Designing a minibinder for a Rieske (2Fe-2S) protein from the TACK group

Target sequence: MSDSEGYIPLIDEEELEEGKMKAIRVEGKPVLFIKQNGKIYVIDDRCPHMGCKFSGGSLDGNAIICPCHEWRFSLESGEYEEDSNYVLITYPFKVVGGKIWIKLEEDF

Starting binder: GPPPIKLDPAAIRAFAEELKRNHPEIGEEFEDRKRILVQNIRKGKTPESIYAYFKDVLGKEAADLIRAFLRSLQ

Predicted structure:
Amino acid sequence: MSDSEGYIPLIDEEELEEGKMKAIRVEGKPVLFIKQNGKIYVIDDRCPHMGCKFSGGSLDGNAIICPCHEWRFSLESGEYEEDSNYVLITYPFKVVGGKIWIKLEEDF
Amino acid sequence: GPPPIKLDPAAIRAFAEELKRNHPEIGEEFEDRKRILVQNIRKGKTPESIYAYFKDVLGKEAADLIRAFLRSLQ
């Protein structure tokens, strides 16, 4: 059930543990929730390089590491550390009532 | 500097459909990466930066077509 701004509730905040990732498919989109250094990030699970799933990779400091070619993407900038031309798809989100809500982008 | 690229959902949909008609292999691959194009536009990336990405992942012909389209959105 969405709110007036188009946000939908997906997971309880407590389901997402520090240093962990949780992948959920929502309306055909592979959404990845990450908690690292006390901060929540919500990105598309597909790596912009070759489409491998970040959920099969790992976290290291402020980076998420793609499992296929071990490319390191900064969670803060949303970009590949060695070439800012490669960007992560991010989802707007908010934490309300102990749940993480996300806004799915419109279809293009 | 050059004007920013406008995020125009209808124009992006029309471009994707034109690619499928006129360049079907590129059109199929672009469909998988259309959301990356949208994210680049939201981040304020230049047509040159976007060109570099698509050239690397889809090749020069695809990148040339995408660059021409993006300039039409400026």
């Amino acid at each position: 059930m969405s709110d007036s701004e188009g946000y939908i509730p997906l997971i309880d905040e407590e389901e997402l543990e520090e240093g962990k990732m949780k992948a959920i498919r929502v309306e055909g989109k592979p959404v990845l929730f990450i908690k690292q250094n006390g901060k929540i990030y919500v990105i598309d699970d597909r790596c912009p390089h070759m489409g491998c799933k970040f959920s099969g990779g790992s976290l290291d400091g402020n980076a998420i590491i793609c499992p296929c070619h071990e490319w390191r993407f900064s969670l803060e900038s949303g970009e590949y550390e060695e070439d800012s031309n490669y960007v992560l798809i991010t989802y707007p989100f908010k934490v309300v009532g102990g749940k993480i809500w996300i806004k799915l982008e419109e279809d293009f | 500097g050059p004007p920013p690229i406008k995020l125009d959902p209808a124009a992006i949909r029309a471009f994707a459909e034109e690619l499928k008609r006129n360049h079907p292999e590129i059109g199929e691959e672009f469909e998988d990466r259309k959301r990356i194009l949208v994210q680049n536009i939201r981040k304020g990336k230049t047509p040159e930066s976007i060109y570099a990405y698509f050239k690397d992942v889809l090749g020069k012909e695809a990148a040339d077509l995408i660059r021409a389209f993006l300039r039409s959105l400026q």

All structures and binding outcomes here were predicted by a computer model, not measured.

1. The first variant carried Y53F, in the binder's third helix. Y53 had hydrogen-bonded to the backbone of target P48 and rested against target P48, N85 and Y86. Given this swap, the model expected greatly diminished binding, so the starting design remained the incumbent, the best so far. F53 kept N85 and Y86 but lost P48, and binder R33 lost its bond to target H49. The tyrosine hydroxyl probably anchored the binder to that loop.

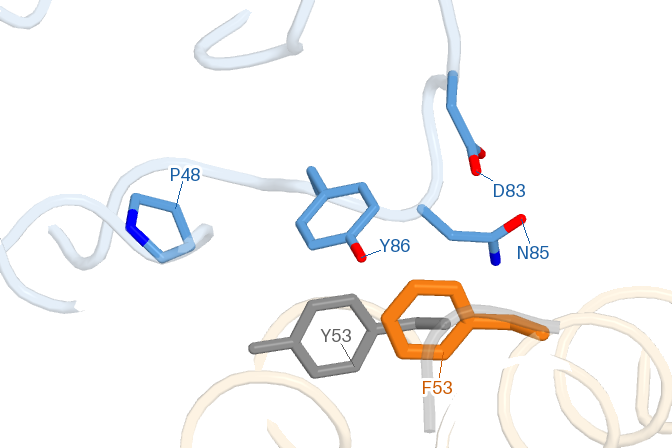
Y53F beside target P48, N85 and Y86, with the old side chain gray, the new one orange and target residues blue. Only one of the repeated predictions is pictured each time, with dashes for its possible hydrogen bonds; only those that persist from model to model count as bonds in the text.

2. P9L changed a first-helix proline that lay against F108, the target's last residue. The swap was predicted to enhance affinity and was carried forward in the new incumbent. L9 still touched F108, and binder R35 now did too. The larger, more flexible leucine may have made a better pocket for the aromatic ring.

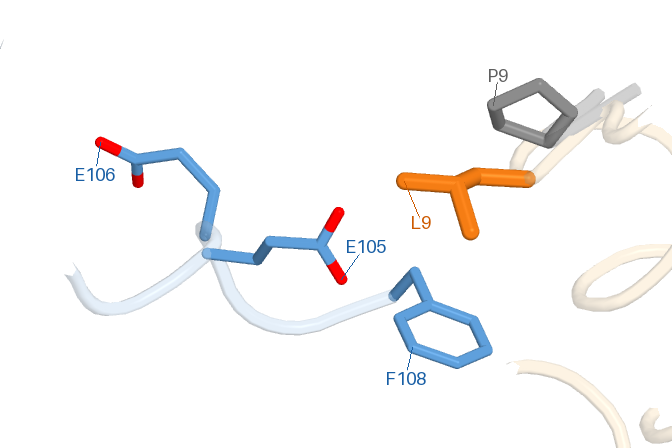
P9L with target E105, E106 and F108.

3. R33T replaced a second-helix arginine that hydrogen-bonded to the backbone of target H49. With this swap, the binder was predicted to bind far worse, and the incumbent stood. T33 made no lasting contact with the target, presumably because threonine was too short to reach the loop.

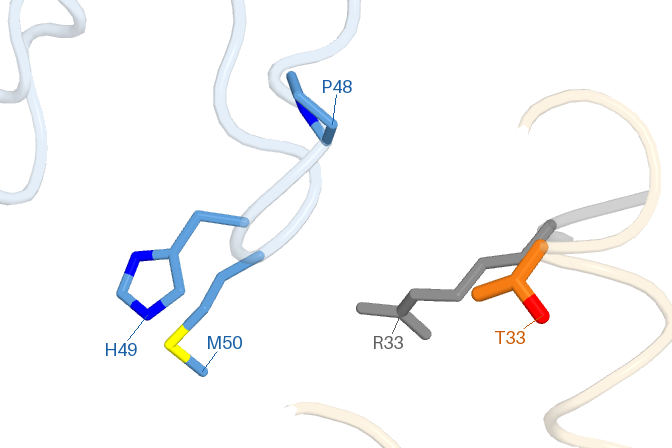
R33T with target P48, H49 and M50.

4. R35K+I36V+Q39Y+K43S altered the second helix. R35 had touched target I89 and F108, and I36 target P48 and I89. Q39 had met target V87 and I89 and hydrogen-bonded to T90, while K43 had engaged target S77, V87 and, through a salt bridge, E79. Given these swaps, the model expected much weaker binding, and none was kept. The binder shifted: K35 only grazed the target, V36 left P48, Y39 bonded to E79, and S43 lost touch. Binder R42 and K45 also lost their salt bridges. Weakened charge pairing may have mattered, but no single swap could be blamed.

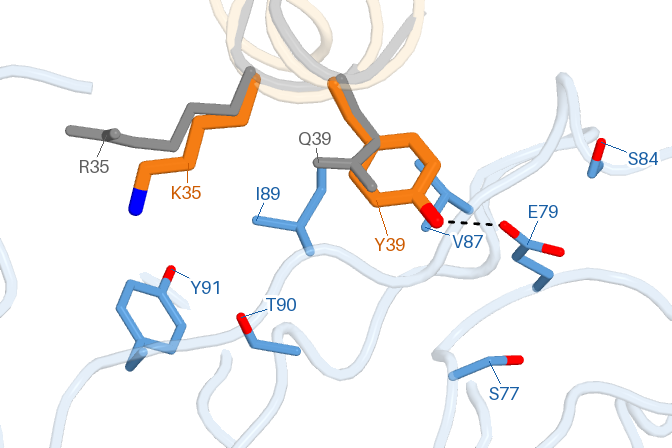
R35K and Q39Y near target E79, V87, I89 and T90, with the old binder laid onto the new pose.

5. N40D put a negative charge in the second helix, where asparagine had brushed target N85 and V87. It seemed, in the model, to diminish affinity sharply and was dropped. The binder could no longer be placed reliably. A carboxylate was probably costly to bury beside valine on an already acidic target.

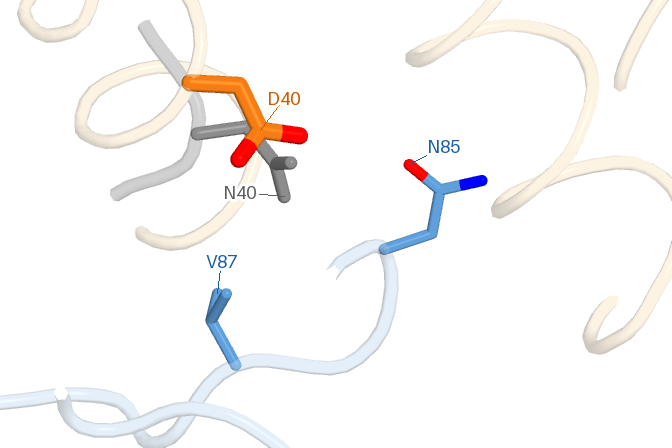
N40D with target N85 and V87.

6. L9N+R13K+K43E+S49T touched all three helices. L9 and R13 had lain against target F108, K43 had paired with target E79, and S49 had hydrogen-bonded to target N85. With these swaps, the binder was predicted to bind far worse, so the incumbent stayed. No dependable arrangement emerged. Repulsion between binder E43 and target E79 was a plausible cause, though it was not isolated.

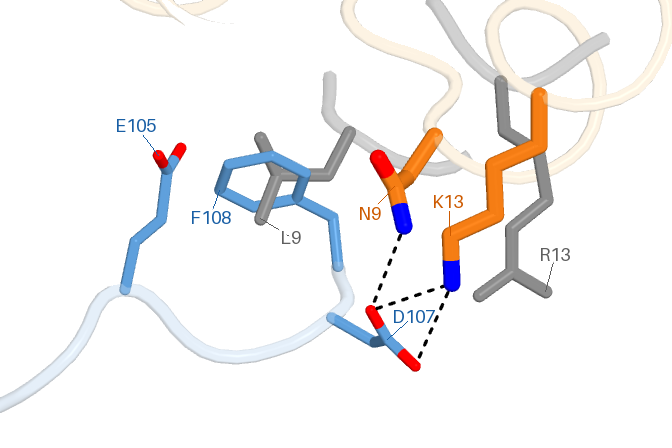
L9N and R13K with target E105, D107 and F108.

7. In R13K+R35L+V38I+Q39S, the first three positions had all contacted target F108. R35 had also met target I89, and Q39 target V87, I89 and T90. Given this set, the model expected diminished binding, and it was rejected. K13 traded F108 for a salt bridge with target D107, L35 and I38 stayed against F108, and S39 bonded only to T90. Binder K34 lost its bond to F108 and K43 its bridge to target E79, losses that perhaps outweighed the gain.

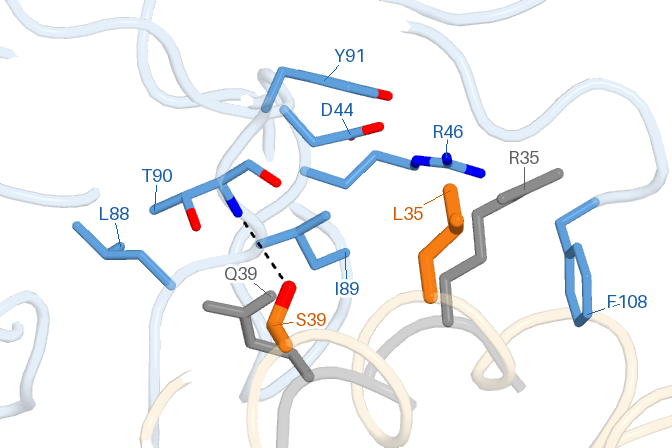
R35L and Q39S near target I89, T90, Y91 and F108.

8. K45P+A52T+Y53W+D56W changed the third helix and the loop before it. K45 had bonded to target E79 and S84, A52 had skimmed target N85, and Y53 and D56 had hydrogen-bonded to target P48 and Y86, respectively. The set was predicted to diminish affinity greatly and was discarded. The model found no convincing placement. Losing the Y53 hydroxyl, as in variant 1, may have contributed, as may crowding by the tryptophans.

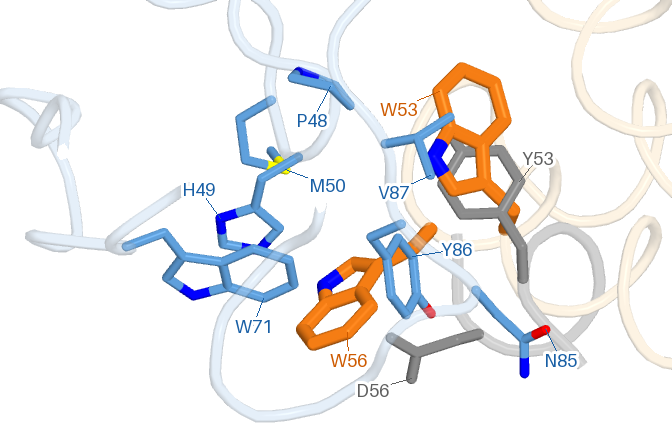
Y53W and D56W near target P48, N85 and Y86.

9. K45S changed only the loop lysine, which had formed a salt bridge with target E79 and a hydrogen bond to the backbone of target S84. With this swap, the binder was predicted to bind much worse, and lysine was retained. S45 bonded to target N85 instead, while binder R33 and K34 lost their backbone partners. The long, charged side chain probably helped hold the whole binder in position.

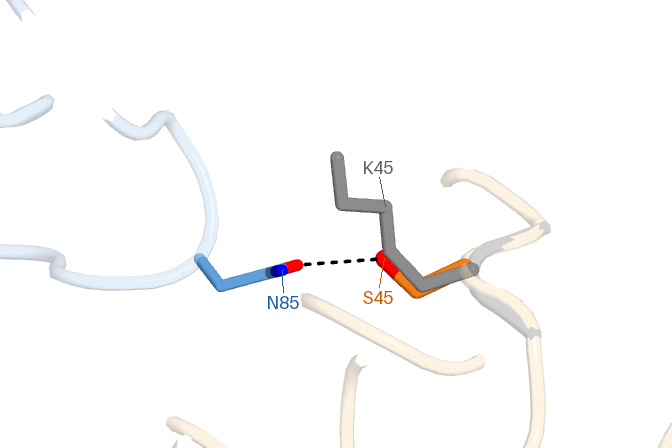
K45S with target N85, the old binder laid onto the new pose.

10. R13F+K34N+N40F+R42Q came next. R13 and K34 had contacted target F108, N40 had lightly met target N85 and V87, and R42 had paired with target E105. Given these swaps, the model expected severely diminished binding, leaving the incumbent in place. The complex was too uncertain for contacts to be read. Removing three positive charges opposite the target's acidic tail was one possible reason, and the bulk of F40 another.

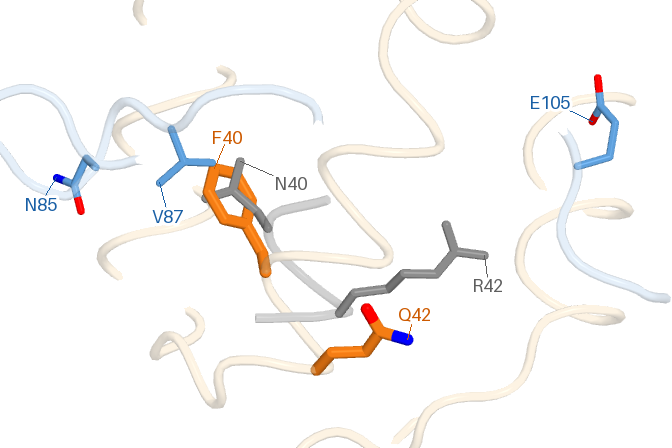
N40F and R42Q with target N85, V87 and E105.

11. R35L alone replaced the arginine lying against target I89 and F108. It seemed to leave predicted affinity about intact and was not adopted. L35 kept both contacts and added target K29, while binder K34 moved its backbone bond from target F108 to D107. Position 35 apparently needed nonpolar surface more than charge, and R35L alone was unlikely to explain variant 7.

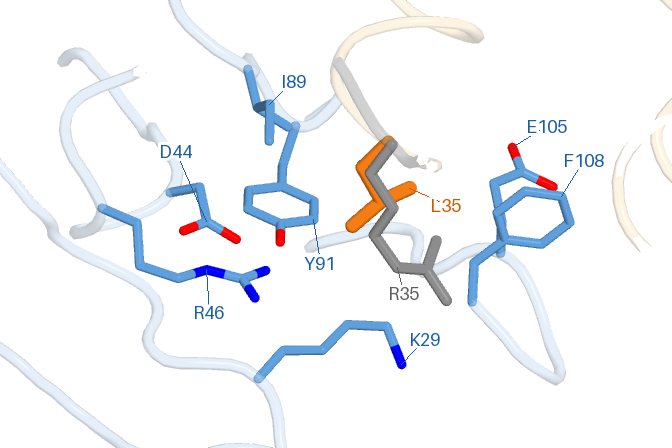
R35L near target K29, I89 and F108.

12. K34I replaced a second-helix lysine that both leaned on target F108 and hydrogen-bonded to its backbone. With this swap, the binder was predicted to bind far worse, and K34 stayed. I34 still touched F108 but had no side-chain donor for a hydrogen bond. A polar link to the target's tail therefore seemed important, whether to F108 or, as in variant 11, to D107.

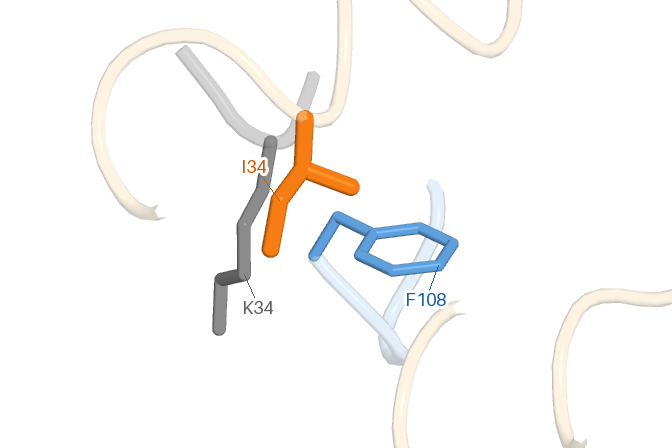
K34I with target F108.

13. Y53F was tried again, now with L9 present. Y53 had still bonded to target P48 and touched target N85 and Y86. Given the swap, the model expected greatly diminished binding, and the incumbent held. F53 again lost P48, and binder R33 again lost target H49, suggesting that the two binder residues gripped this loop cooperatively.

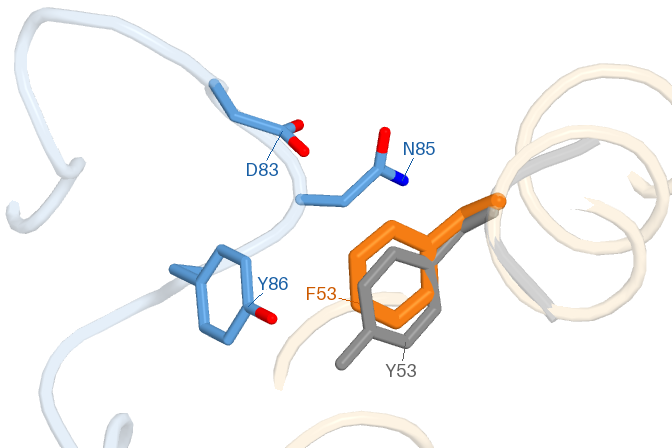
Y53F with target D83, N85 and Y86, the old binder laid onto the new pose.

14. D56S shortened a third-helix residue that hydrogen-bonded to target Y86. It was predicted to diminish affinity and was set aside. S56 also bonded to Y86, so the contacts did not explain the decline. A charged carboxylate may simply have been the stronger acceptor.

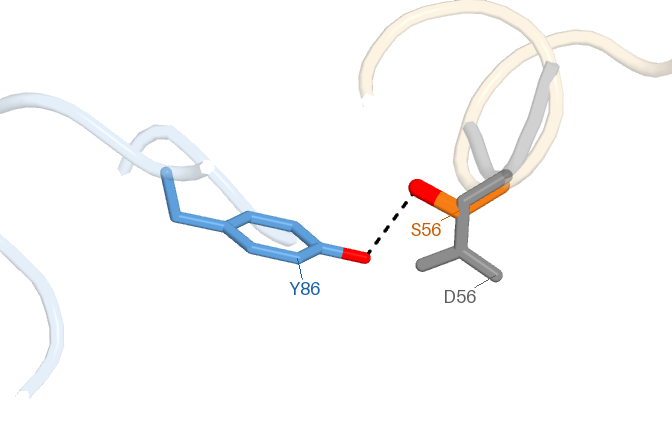
D56S with target Y86.

15. A16S+Q39A+N40M+L58A combined two kinds of position. A16 and L58 had no persistent target contact, whereas Q39 had met target V87, I89 and T90, and N40 had just reached target N85 and V87. With these swaps, the binder was predicted to bind better, and all four entered the new incumbent. S16 and A58 remained off the interface, A39 kept only I89, and M40 settled against N85 and V87. Binder R33 added a bond to the backbone of target P48. Flexible, uncharged methionine may have suited a spot that disfavored aspartate, but no swap could be credited alone.

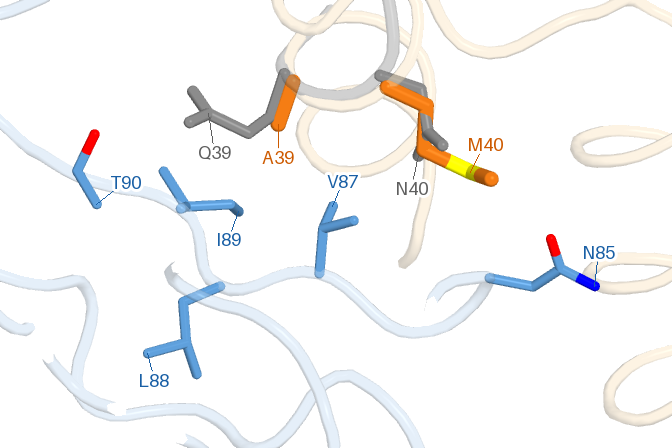
Q39A and N40M near target N85, V87, I89 and T90.

16. In L9S+R35K+S49A+A52G, L9 had touched target F108, and R35 target K29 and F108, close to the like charge of target R46. S49 had hydrogen-bonded to target N85, which A52 grazed. Given these swaps, the model expected much weaker binding, and none was carried forward. S9 still met F108, but K35 left it and lay against target I89, near the positive K29. A49 lost the hydrogen bond, G52 lost contact, and binder Y53 slipped off N85. The weakened hold on N85 and F108 probably both contributed.

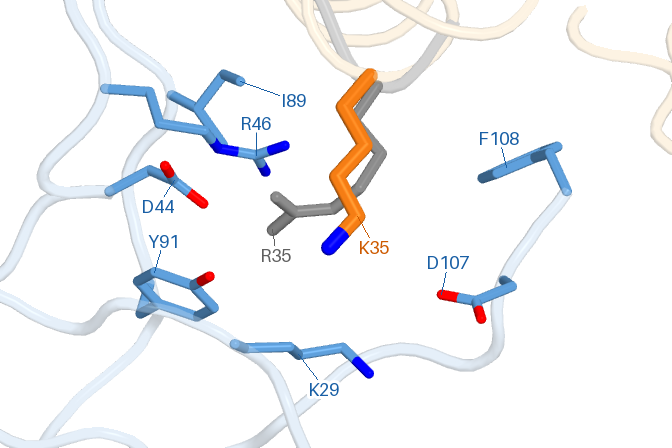
R35K near target K29, R46, I89 and F108.

The best design came from variant 15 and carried P9L+A16S+Q39A+N40M+L58A. It was predicted to bind far better than the start, with a confidently modelled interface.

Final sequence: GPPPIKLDLAAIRAFSEELKRNHPEIGEEFEDRKRILVAMIRKGKTPESIYAYFKDVAGKEAADLIRAFLRSLQ

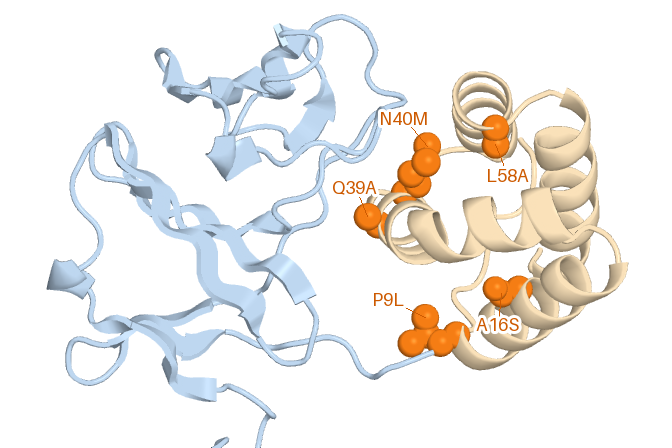
The final complex, with the target pale blue, the binder pale orange and side chains that differ from the start as orange spheres.

The predictions favored long or polar side chains that tied the binder to the target's loops: R33 and Y53 for the backbone of target P48 and H49, K34 for the target's tail, and K45 for target E79 and S84. Aspartate was preferred to serine at binder position 56, opposite target Y86. Binder R42, K43 and S49 also made polar contacts, with target E105, E79 and N85 respectively, but were changed only in combinations.

The predictions also favored nonpolar surface around target F108, supplied by binder L9, I12 and V38 and the stems of R13, K34 and R35, with leucine equally acceptable at 35. Over target V87 and I89, they favored binder I36 with the A39 and M40 pair. The changes to avoid were removing the Y53 hydroxyl, shortening R33 or K45, making position 34 purely hydrophobic, and placing a negative charge at 40 or, less certainly, 43.